Substitutions in a nanobody directed at a Planctomycetia histidine kinase domain protein

The target is a signal transduction histidine kinase dimerisation/phosphoacceptor domain-containing protein from Planctomycetia.

Target sequence, possibly one domain of the protein: MSSEKDLSPSTKTGRHEQLRQLQHDMKTYLGVVTMGLQALEVVREDPEEFAELSQTIAEEGVEPLKQVVAEIVDLAMNEQE

Starting nanobody, numbered sequentially along the chain: DVQLVESGGGLVQAGGSLRVSCAASGRTSSINAMGWFRQAPGKEREFVAAIRWSDGKTYYADSVKGRFTISRDSAKNTVYLQMNSLKPEDTAVYYCAADVSRSGFRAFLAPLIDYWGQGTQVTVSS

All structures and effects on binding are computed estimates, and none has been tested by experiment.

1. The first candidate carries R52->Q in CDR2 and F105->S in CDR3. In the starting design, R52 forms a salt bridge with target E49, and F105 lies against target A39, V42, V43 and L53. Provided both substitutions are present, the binder's hold on the target is predicted to tighten greatly. Q52 only grazes E49, while S105 contacts L53 and hydrogen-bonds to target T56. Binder F108 gains contact with V43 and E49, and binder K57 loses its salt bridge to E49. Binder Y59 leaves V42 and switches its hydrogen bond from E49 to target D46. A polar side chain may suit position 105 better than a hydrophobic ring, although neither substitution can be credited alone. This candidate becomes the baseline.

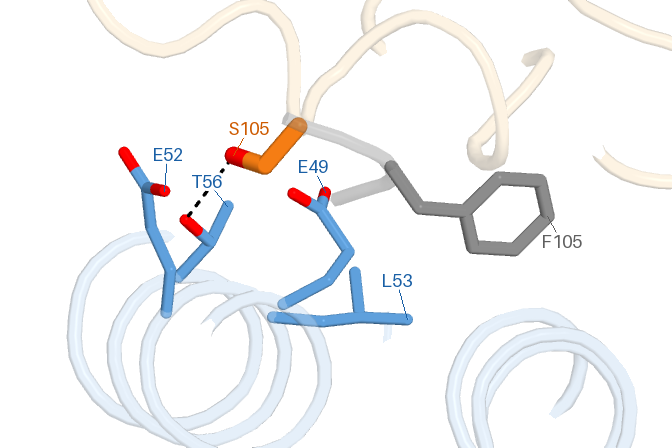
F105->S is shown with the old binder laid onto the new pose, the old side chain in gray, the new one in orange, and target E49, E52, L53 and T56 in blue. Here and below, any dashes link polar atoms that lie close in one sampled model; only those that persist from model to model count as bonds in the text.

2. This candidate combines Y59->K in CDR2 with R106->Y and P111->S in CDR3. Y59 contacts target V43, D46 and E49, R106 forms a salt bridge with target E60, and P111 rests on target G31 and V32. Predicted affinity after these substitutions is sharply reduced. No reliable bound arrangement emerges, so there are no new contacts to assess. The loss of an aromatic ring, a charge pair or proline's rigidity could each contribute, and the baseline is retained.

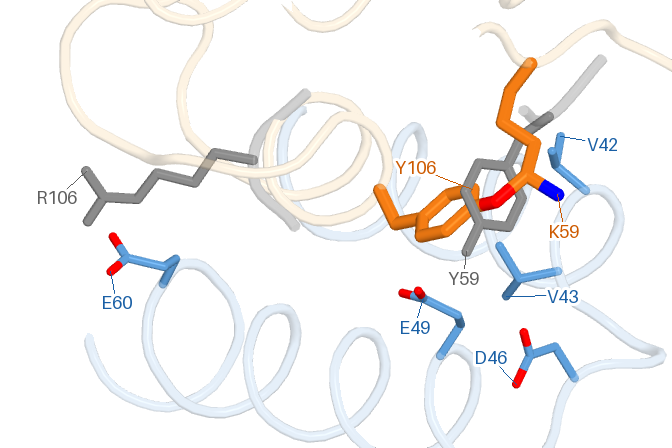
Y59->K and R106->Y are shown with target V42, V43, D46, E49 and E60.

3. Y59->S alone replaces the tyrosine that covers target V43, D46 and E49 and hydrogen-bonds to D46. In this variant, the binder's modeled hold is much weaker, and its position on the target is uncertain. Serine keeps a hydroxyl but probably lacks both the reach to place it at D46 and the surface to cover the neighboring residues. Y59 stays.

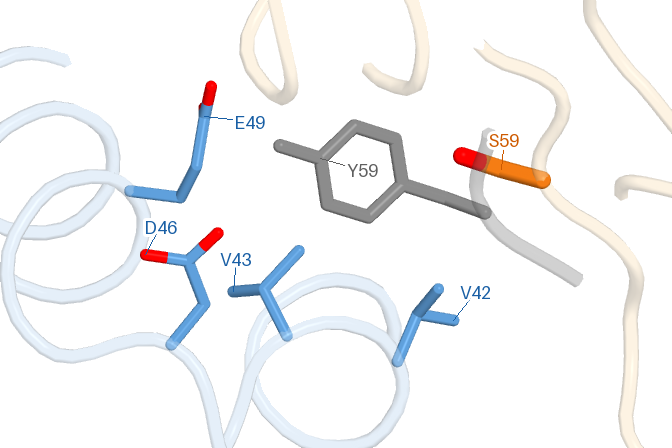
Y59->S is shown with target V42, V43, D46 and E49.

4. Q52->F changes a CDR2 glutamine that makes only marginal contact with target E49. If this substitution is made, binding is expected to be better. F52 packs against E49, binder S105 moves its hydrogen bond from target T56 to E49, and binder F108 adds contact with target L53. The ring may cover the nonpolar stem of the glutamate while leaving its carboxylate free to accept a hydrogen bond. F52 enters the baseline.

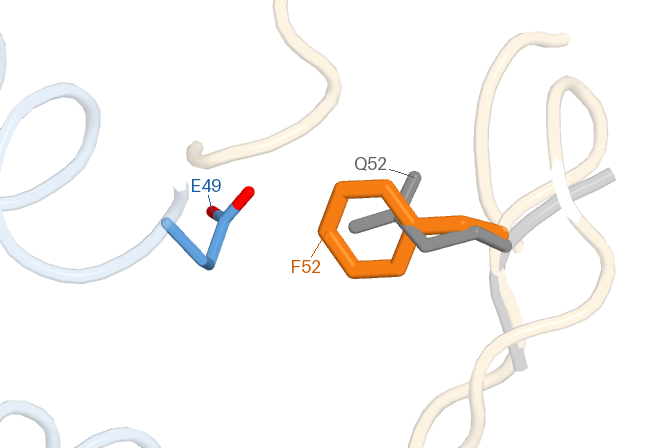
Q52->F is shown beside target E49.

5. F108->M, A110->F and L112->F are made together in CDR3. F108 contacts target A39, V43, E49 and L53, A110 sits against target M35, and L112 touches target V32 and E60. The combined change seems to hurt predicted binding severely, and the binder cannot be placed with confidence. Two new rings may crowd the helical target surface, or methionine may substitute poorly for the flat ring at 108. None of the three is kept.

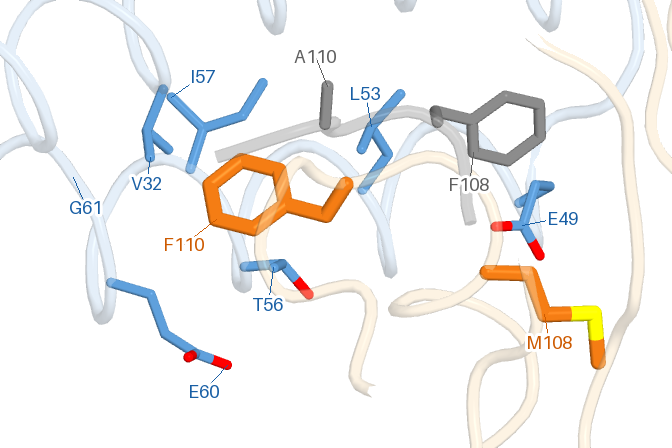
F108->M and A110->F are laid onto the earlier design's pose, with target V32, E49, L53, T56, I57, E60 and G61.

6. F52->L and Y59->E remove two CDR2 rings. Both touch target E49, and Y59 also contacts target V43 and D46. With this pair present, the binder's hold is predicted to loosen greatly. The modeled complex is too uncertain to inspect, but a glutamate at 59 would plausibly be repelled by the acidic D46 and E49. The leucine's share is unknown, and the baseline stands.

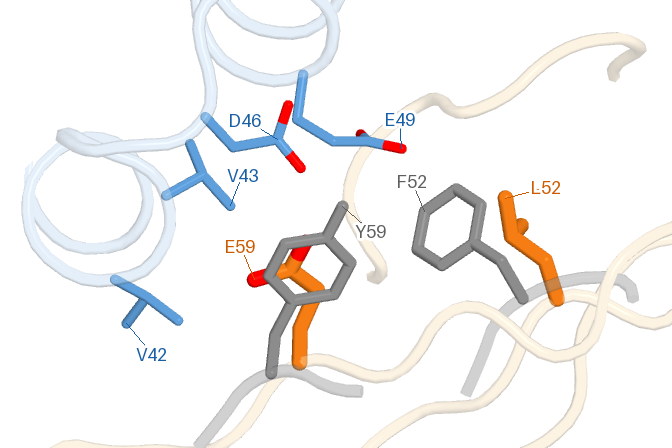
Y59->E and F52->L are shown with target V42, V43, D46 and E49.

7. Y59->P is combined with S105->N and R106->K. Y59 spans target V43, D46 and E49, S105 hydrogen-bonds to E49 and touches target L53, and R106 pairs with target E60. Computed affinity after these substitutions is greatly reduced, with no dependable binding geometry. The two CDR3 changes preserve polarity or charge, whereas proline removes the aromatic ring and constrains the backbone. Position 59 is therefore a likely cause, though not an isolated one. The candidate is dropped.

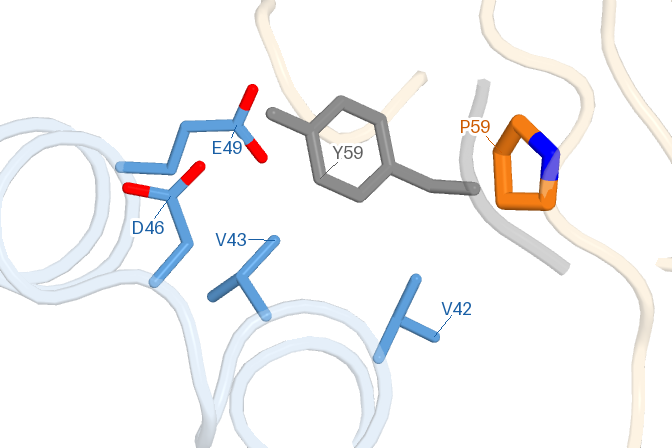
Y59->P is shown with target V42, V43, D46 and E49.

8. R102->S and F108->Y both fall in CDR3. R102 has no persistent target contact in the baseline, while F108 lies against target A39, V43, E49 and L53. In this variant, the predicted hold is much weaker, and no well-defined complex is obtained. The contacts do not explain the result. R102 may contribute indirectly, through loop shape or attraction to an acidic surface, or the tyrosine hydroxyl may fit poorly among these particular neighbors. The baseline is unchanged.

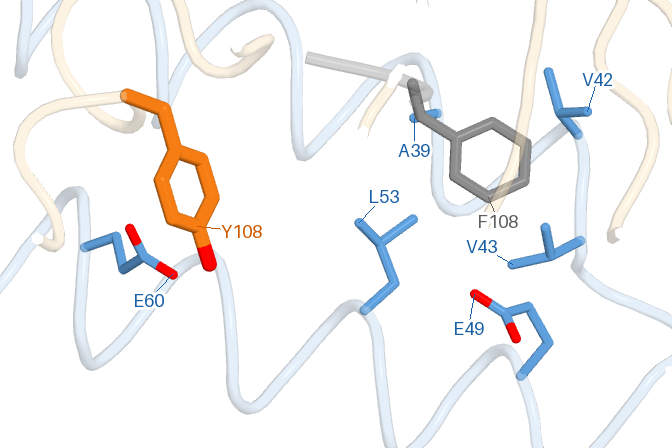
F108->Y is laid onto the earlier design's pose, with target A39, V42, V43, E49, L53 and E60.

9. F108->Y recurs, now with S105->R and A107->V. In the baseline, S105 hydrogen-bonds to target E49 and touches target L53, A107 has no consistent partner, and F108 contacts target A39, V43, E49 and L53. If all three substitutions are made, binding is expected to be better. R105 lies along target E49 and E52 and forms a salt bridge with E49. Y108 keeps the contacts with A39, V43 and L53 and hydrogen-bonds to E49, while V107 remains without a regular partner. Binder F52 and L109 lose their packing against E49 and L53, respectively. The new polar interactions plausibly outweigh these losses, and tyrosine at 108 is evidently acceptable in this setting, where binder R102 is retained. All three substitutions join the baseline.

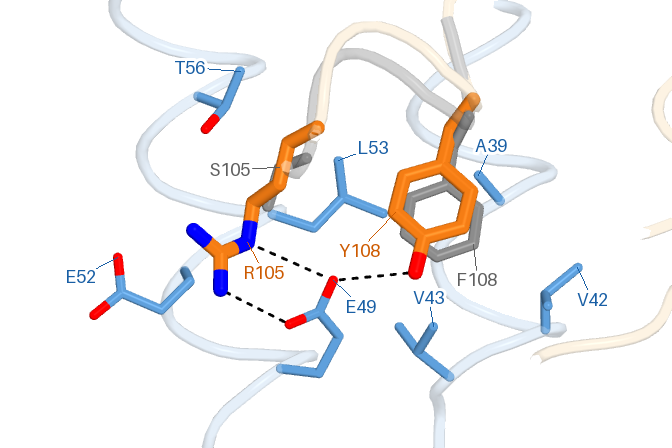
F108->Y and S105->R are shown with target A39, V42, V43, E49, E52, L53 and T56.

10. V100->T exchanges a methyl group for a hydroxyl at a CDR3 position with no lasting target contact. The change seems to help predicted binding. T100 makes no lasting contact either, so the interface offers no explanation, although an indirect effect on loop conformation is possible. T100 is carried forward.

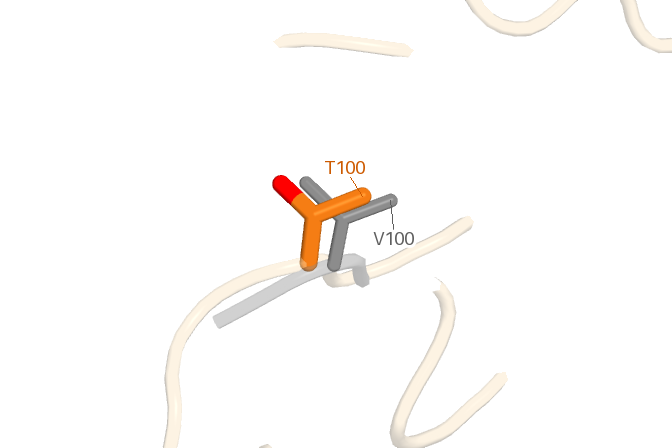
V100->T is shown, with no target residue close enough to be drawn.

11. Y108->L and L112->M alter two CDR3 contacts. Y108 rests on target A39, V43 and L53 and hydrogen-bonds to target E49, while L112 touches target V32 and E60. With both substitutions present, the hold is predicted to loosen greatly. M112 keeps the same partners, but L108 no longer engages the target consistently. Binder R105 also loses a salt bridge to target E52 and contact with target T56, and binder Y59 shifts its packing from target D46 to V42. The likeliest inference is that leucine is too short to fill the tyrosine's place. Neither substitution is kept.

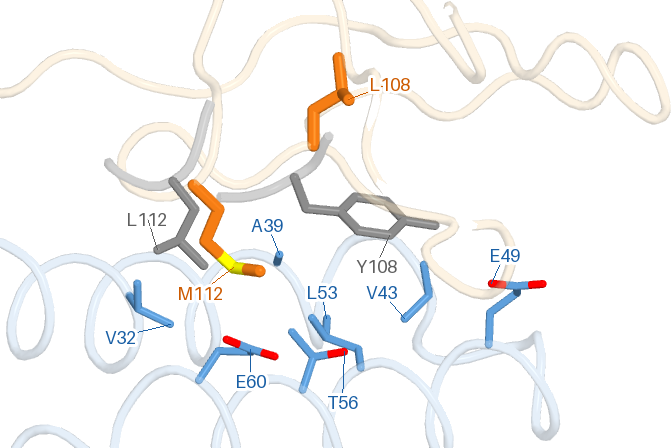
Y108->L and L112->M are shown with target V32, A39, V43, E49, L53, T56 and E60.

12. This candidate carries F52->Y, Y108->M and L109->I. F52 now only brushes target E49, Y108 hydrogen-bonds to E49 and contacts target A39, V43 and L53, and L109 lightly touches target V32, M35, G36 and T56. Predicted affinity after these substitutions is reduced. Y52 hydrogen-bonds to E49, and I109 settles against V32 and G36. M108 reaches target A39, V42 and V43 but not L53 or E49. Binder Y59 loses packing against target D46 and E49, and binder R105 loses its salt bridge to target E52. The new contacts apparently fail to offset these losses, and the baseline stands.

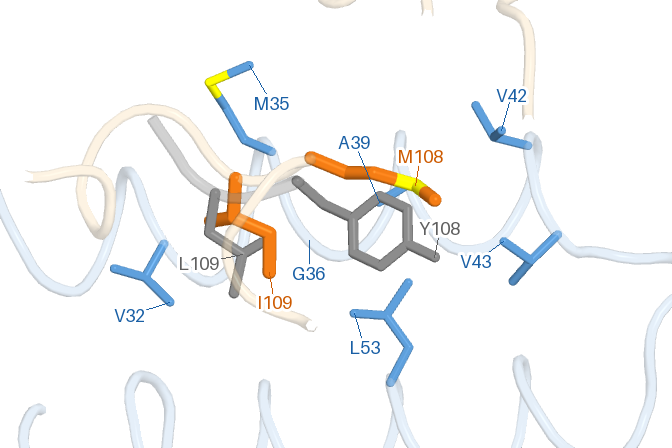
Y108->M and L109->I are shown with target V32, M35, G36, A39, V42, V43 and L53.

13. Y108->R alone replaces the ring that lies on target A39, V43 and L53 and hydrogen-bonds to target E49. In this variant, the modeled hold is far weaker, and no trustworthy placement is found. Arginine could in principle pair with E49, but its charge is probably poorly accommodated among the three nonpolar residues. Y108 stays.

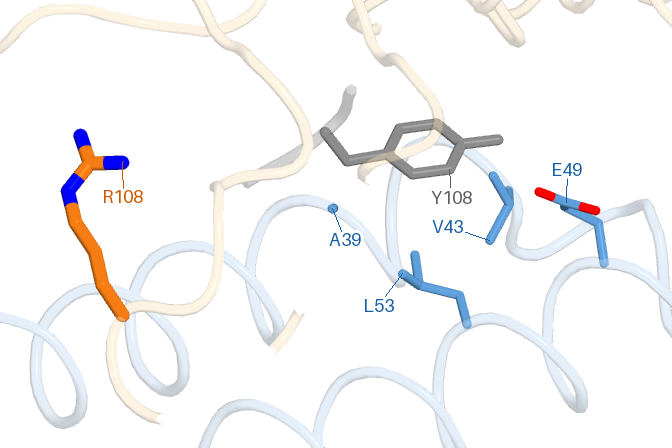
Y108->R is laid onto the earlier design's pose, with target A39, V43, E49 and L53.

14. F52->L and Y59->R in CDR2 accompany P111->E in CDR3. F52 grazes target E49, Y59 contacts target V43, D46 and E49, and P111 rests on target G31 and V32. If these substitutions are made, binding is expected to be much poorer. L52 and E111 keep their predecessors' partners, while R59 touches target V42, V43 and E49 and forms salt bridges with D46 and E49. These contacts look favorable and do not explain the loss. Salt bridges may be a poor exchange for the tyrosine ring, or E111 may loosen the loop and place a charge on a nonpolar surface. The candidate is dropped.

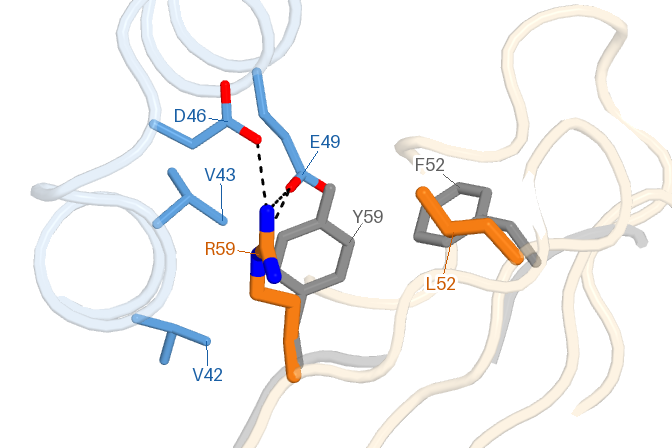
Y59->R and F52->L are shown with target V42, V43, D46 and E49.

15. R105->I replaces the CDR3 arginine that runs along target E49, E52 and T56 and forms salt bridges with both glutamates. The change seems to hurt predicted binding. I105 touches the same residues and target L53, binder S103 gains a hydrogen bond to E52, and binder Y108 and L109 add packing against E49 and L53, respectively. These gains probably cannot replace charge pairing on this acidic patch. R105 is retained.

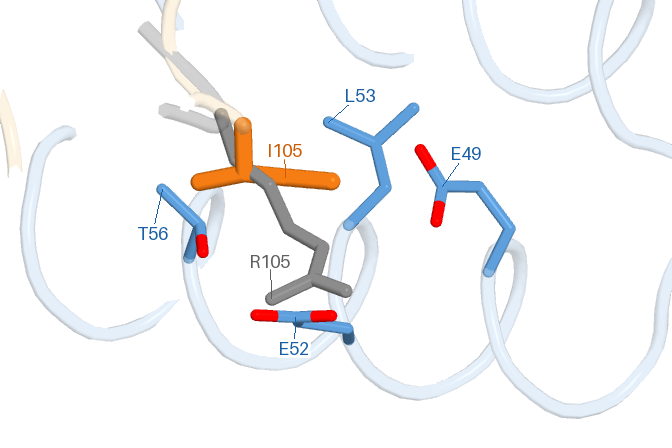
R105->I is shown with target E49, E52, L53 and T56.

16. Y59->I puts a branched aliphatic side chain in place of the tyrosine that contacts target V43, D46 and E49 and hydrogen-bonds to D46. With this substitution present, the hold is predicted to loosen. I59 touches only V43. Binder K57 gains a salt bridge to E49, but binder F47 leaves target V42, and binder R105 loses its packing against E49 and its salt bridge to target E52. Isoleucine appears to preserve part of the tyrosine's nonpolar role, which may be why it costs less than serine does in an earlier baseline. Y59 stays.

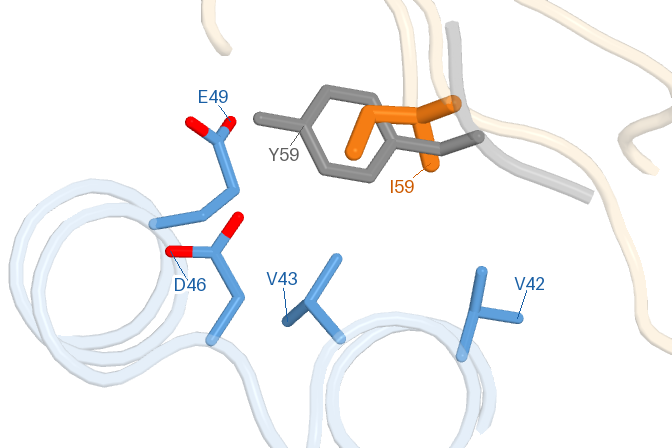
Y59->I is shown with target V42, V43, D46 and E49.

17. R105->Y introduces a polar aromatic residue where arginine pairs with target E49 and E52 and touches target T56. Computed affinity after this substitution is reduced. Y105 contacts all three and hydrogen-bonds to E49. Binder F52 and P111 gain packing against target E49 and M35, respectively, while binder Y59 loses packing against target D46. A neutral hydrogen bond appears to be worth less here than the salt bridges, and the baseline keeps R105.

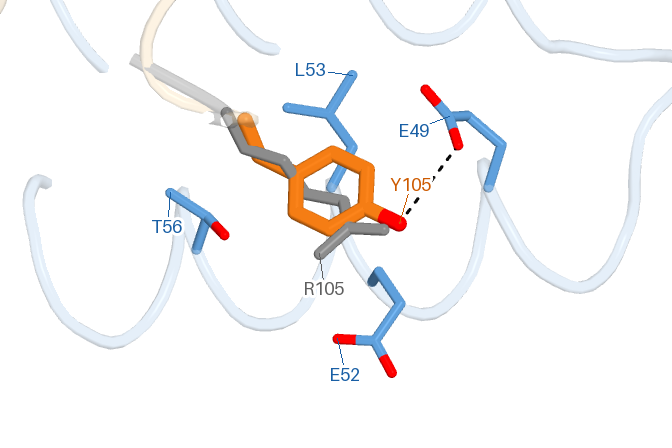
R105->Y is shown with target E49, E52, L53 and T56.

18. Y108->G removes the side chain that contacts target A39, V43 and L53 and hydrogen-bonds to target E49. In this variant, the predicted hold is much weaker, and the binding geometry is unresolved. Glycine presumably leaves the nonpolar patch uncovered and may also make CDR3 more flexible. The substitution is not adopted.

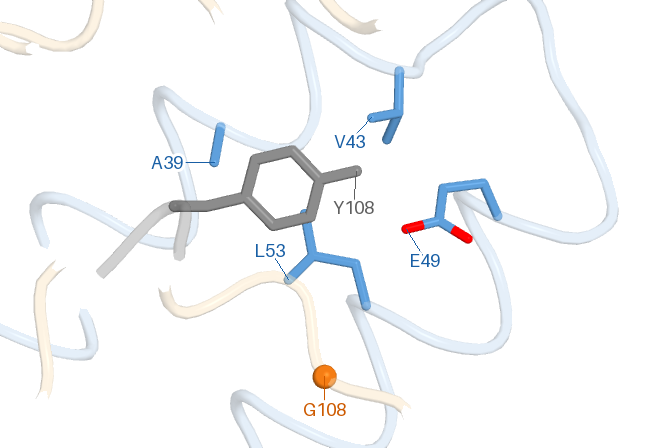
Y108->G is laid onto the earlier design's pose, with target A39, V43, E49 and L53.

19. R106->Q and L112->Y change two CDR3 residues near target E60. R106 forms a salt bridge with it, and L112 contacts both E60 and target V32. If both substitutions are made, binding is expected to be much poorer. Q106 hydrogen-bonds to E60, while Y112 keeps the leucine's partners, reaches target Y29 and hydrogen-bonds to the E60 backbone. Binder P111 gains contact with target M35 as binder F37 loses it, and binder R105 leaves target T56. The lost charge pair, displacement by the larger ring, or both may be responsible. The baseline is retained.

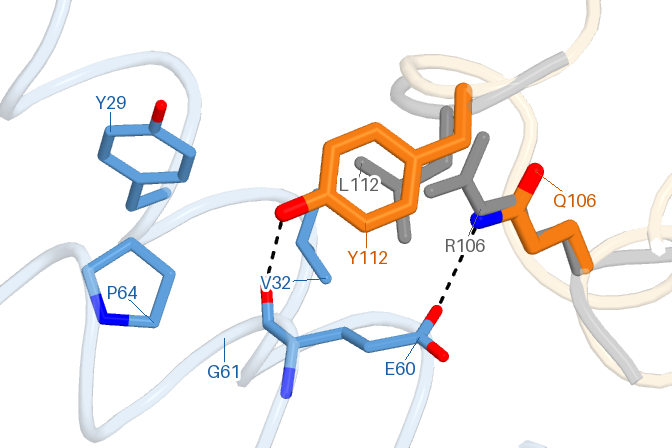
L112->Y and R106->Q are shown with target Y29, V32, E60, G61 and P64.

The best design overall is candidate 10, which differs from the start by R52->F, V100->T, F105->R, A107->V and F108->Y. It is predicted to bind far better than the starting nanobody, and its interface is modeled with confidence.

Final sequence: DVQLVESGGGLVQAGGSLRVSCAASGRTSSINAMGWFRQAPGKEREFVAAIFWSDGKTYYADSVKGRFTISRDSAKNTVYLQMNSLKPEDTAVYYCAADTSRSGRRVYLAPLIDYWGQGTQVTVSS

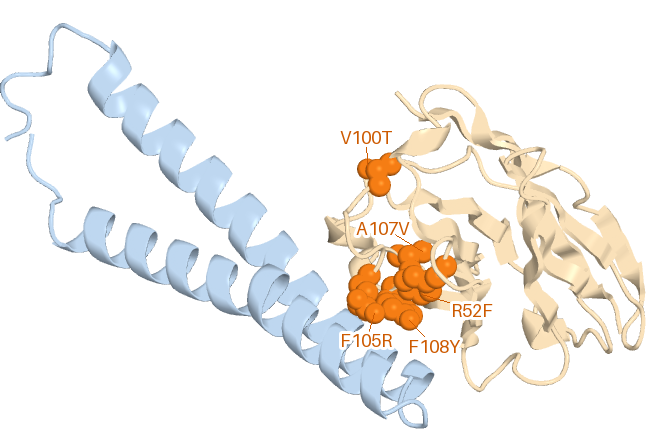
The whole final complex is shown with the target in pale blue, the binder in pale orange and the side chains that differ from the start as orange spheres.

Against this target, the predictions favor an interface built on binder positions 59, 105 and 108. Tyrosine suits position 59, where it covers target V43 and hydrogen-bonds to target D46. Position 108 favors an aromatic ring on target A39, V43 and L53, with tyrosine adding a hydrogen bond to target E49. Position 105 favors arginine over isoleucine or tyrosine, probably because it pairs with target E49 and E52.

The evidence is less direct for binder R106, which pairs with target E60, and for the nonpolar binder residues A110, P111 and L112 along target G31, V32 and M35, because these change only in combination. Binder F37, F47, K57 and D62 contact target M35, V42, D46 and R44, respectively, and are never varied. Binder F52 and T100 each improve predicted binding when introduced, despite little or no contact in the final complex.

The predictions argue against removing the ring at 59 or 108, placing a charge at 108, or giving up the positive charge at 105. More tentatively, they disfavor neutral residues at 106 and bulky rings at 110 or 112, even where these make additional contacts.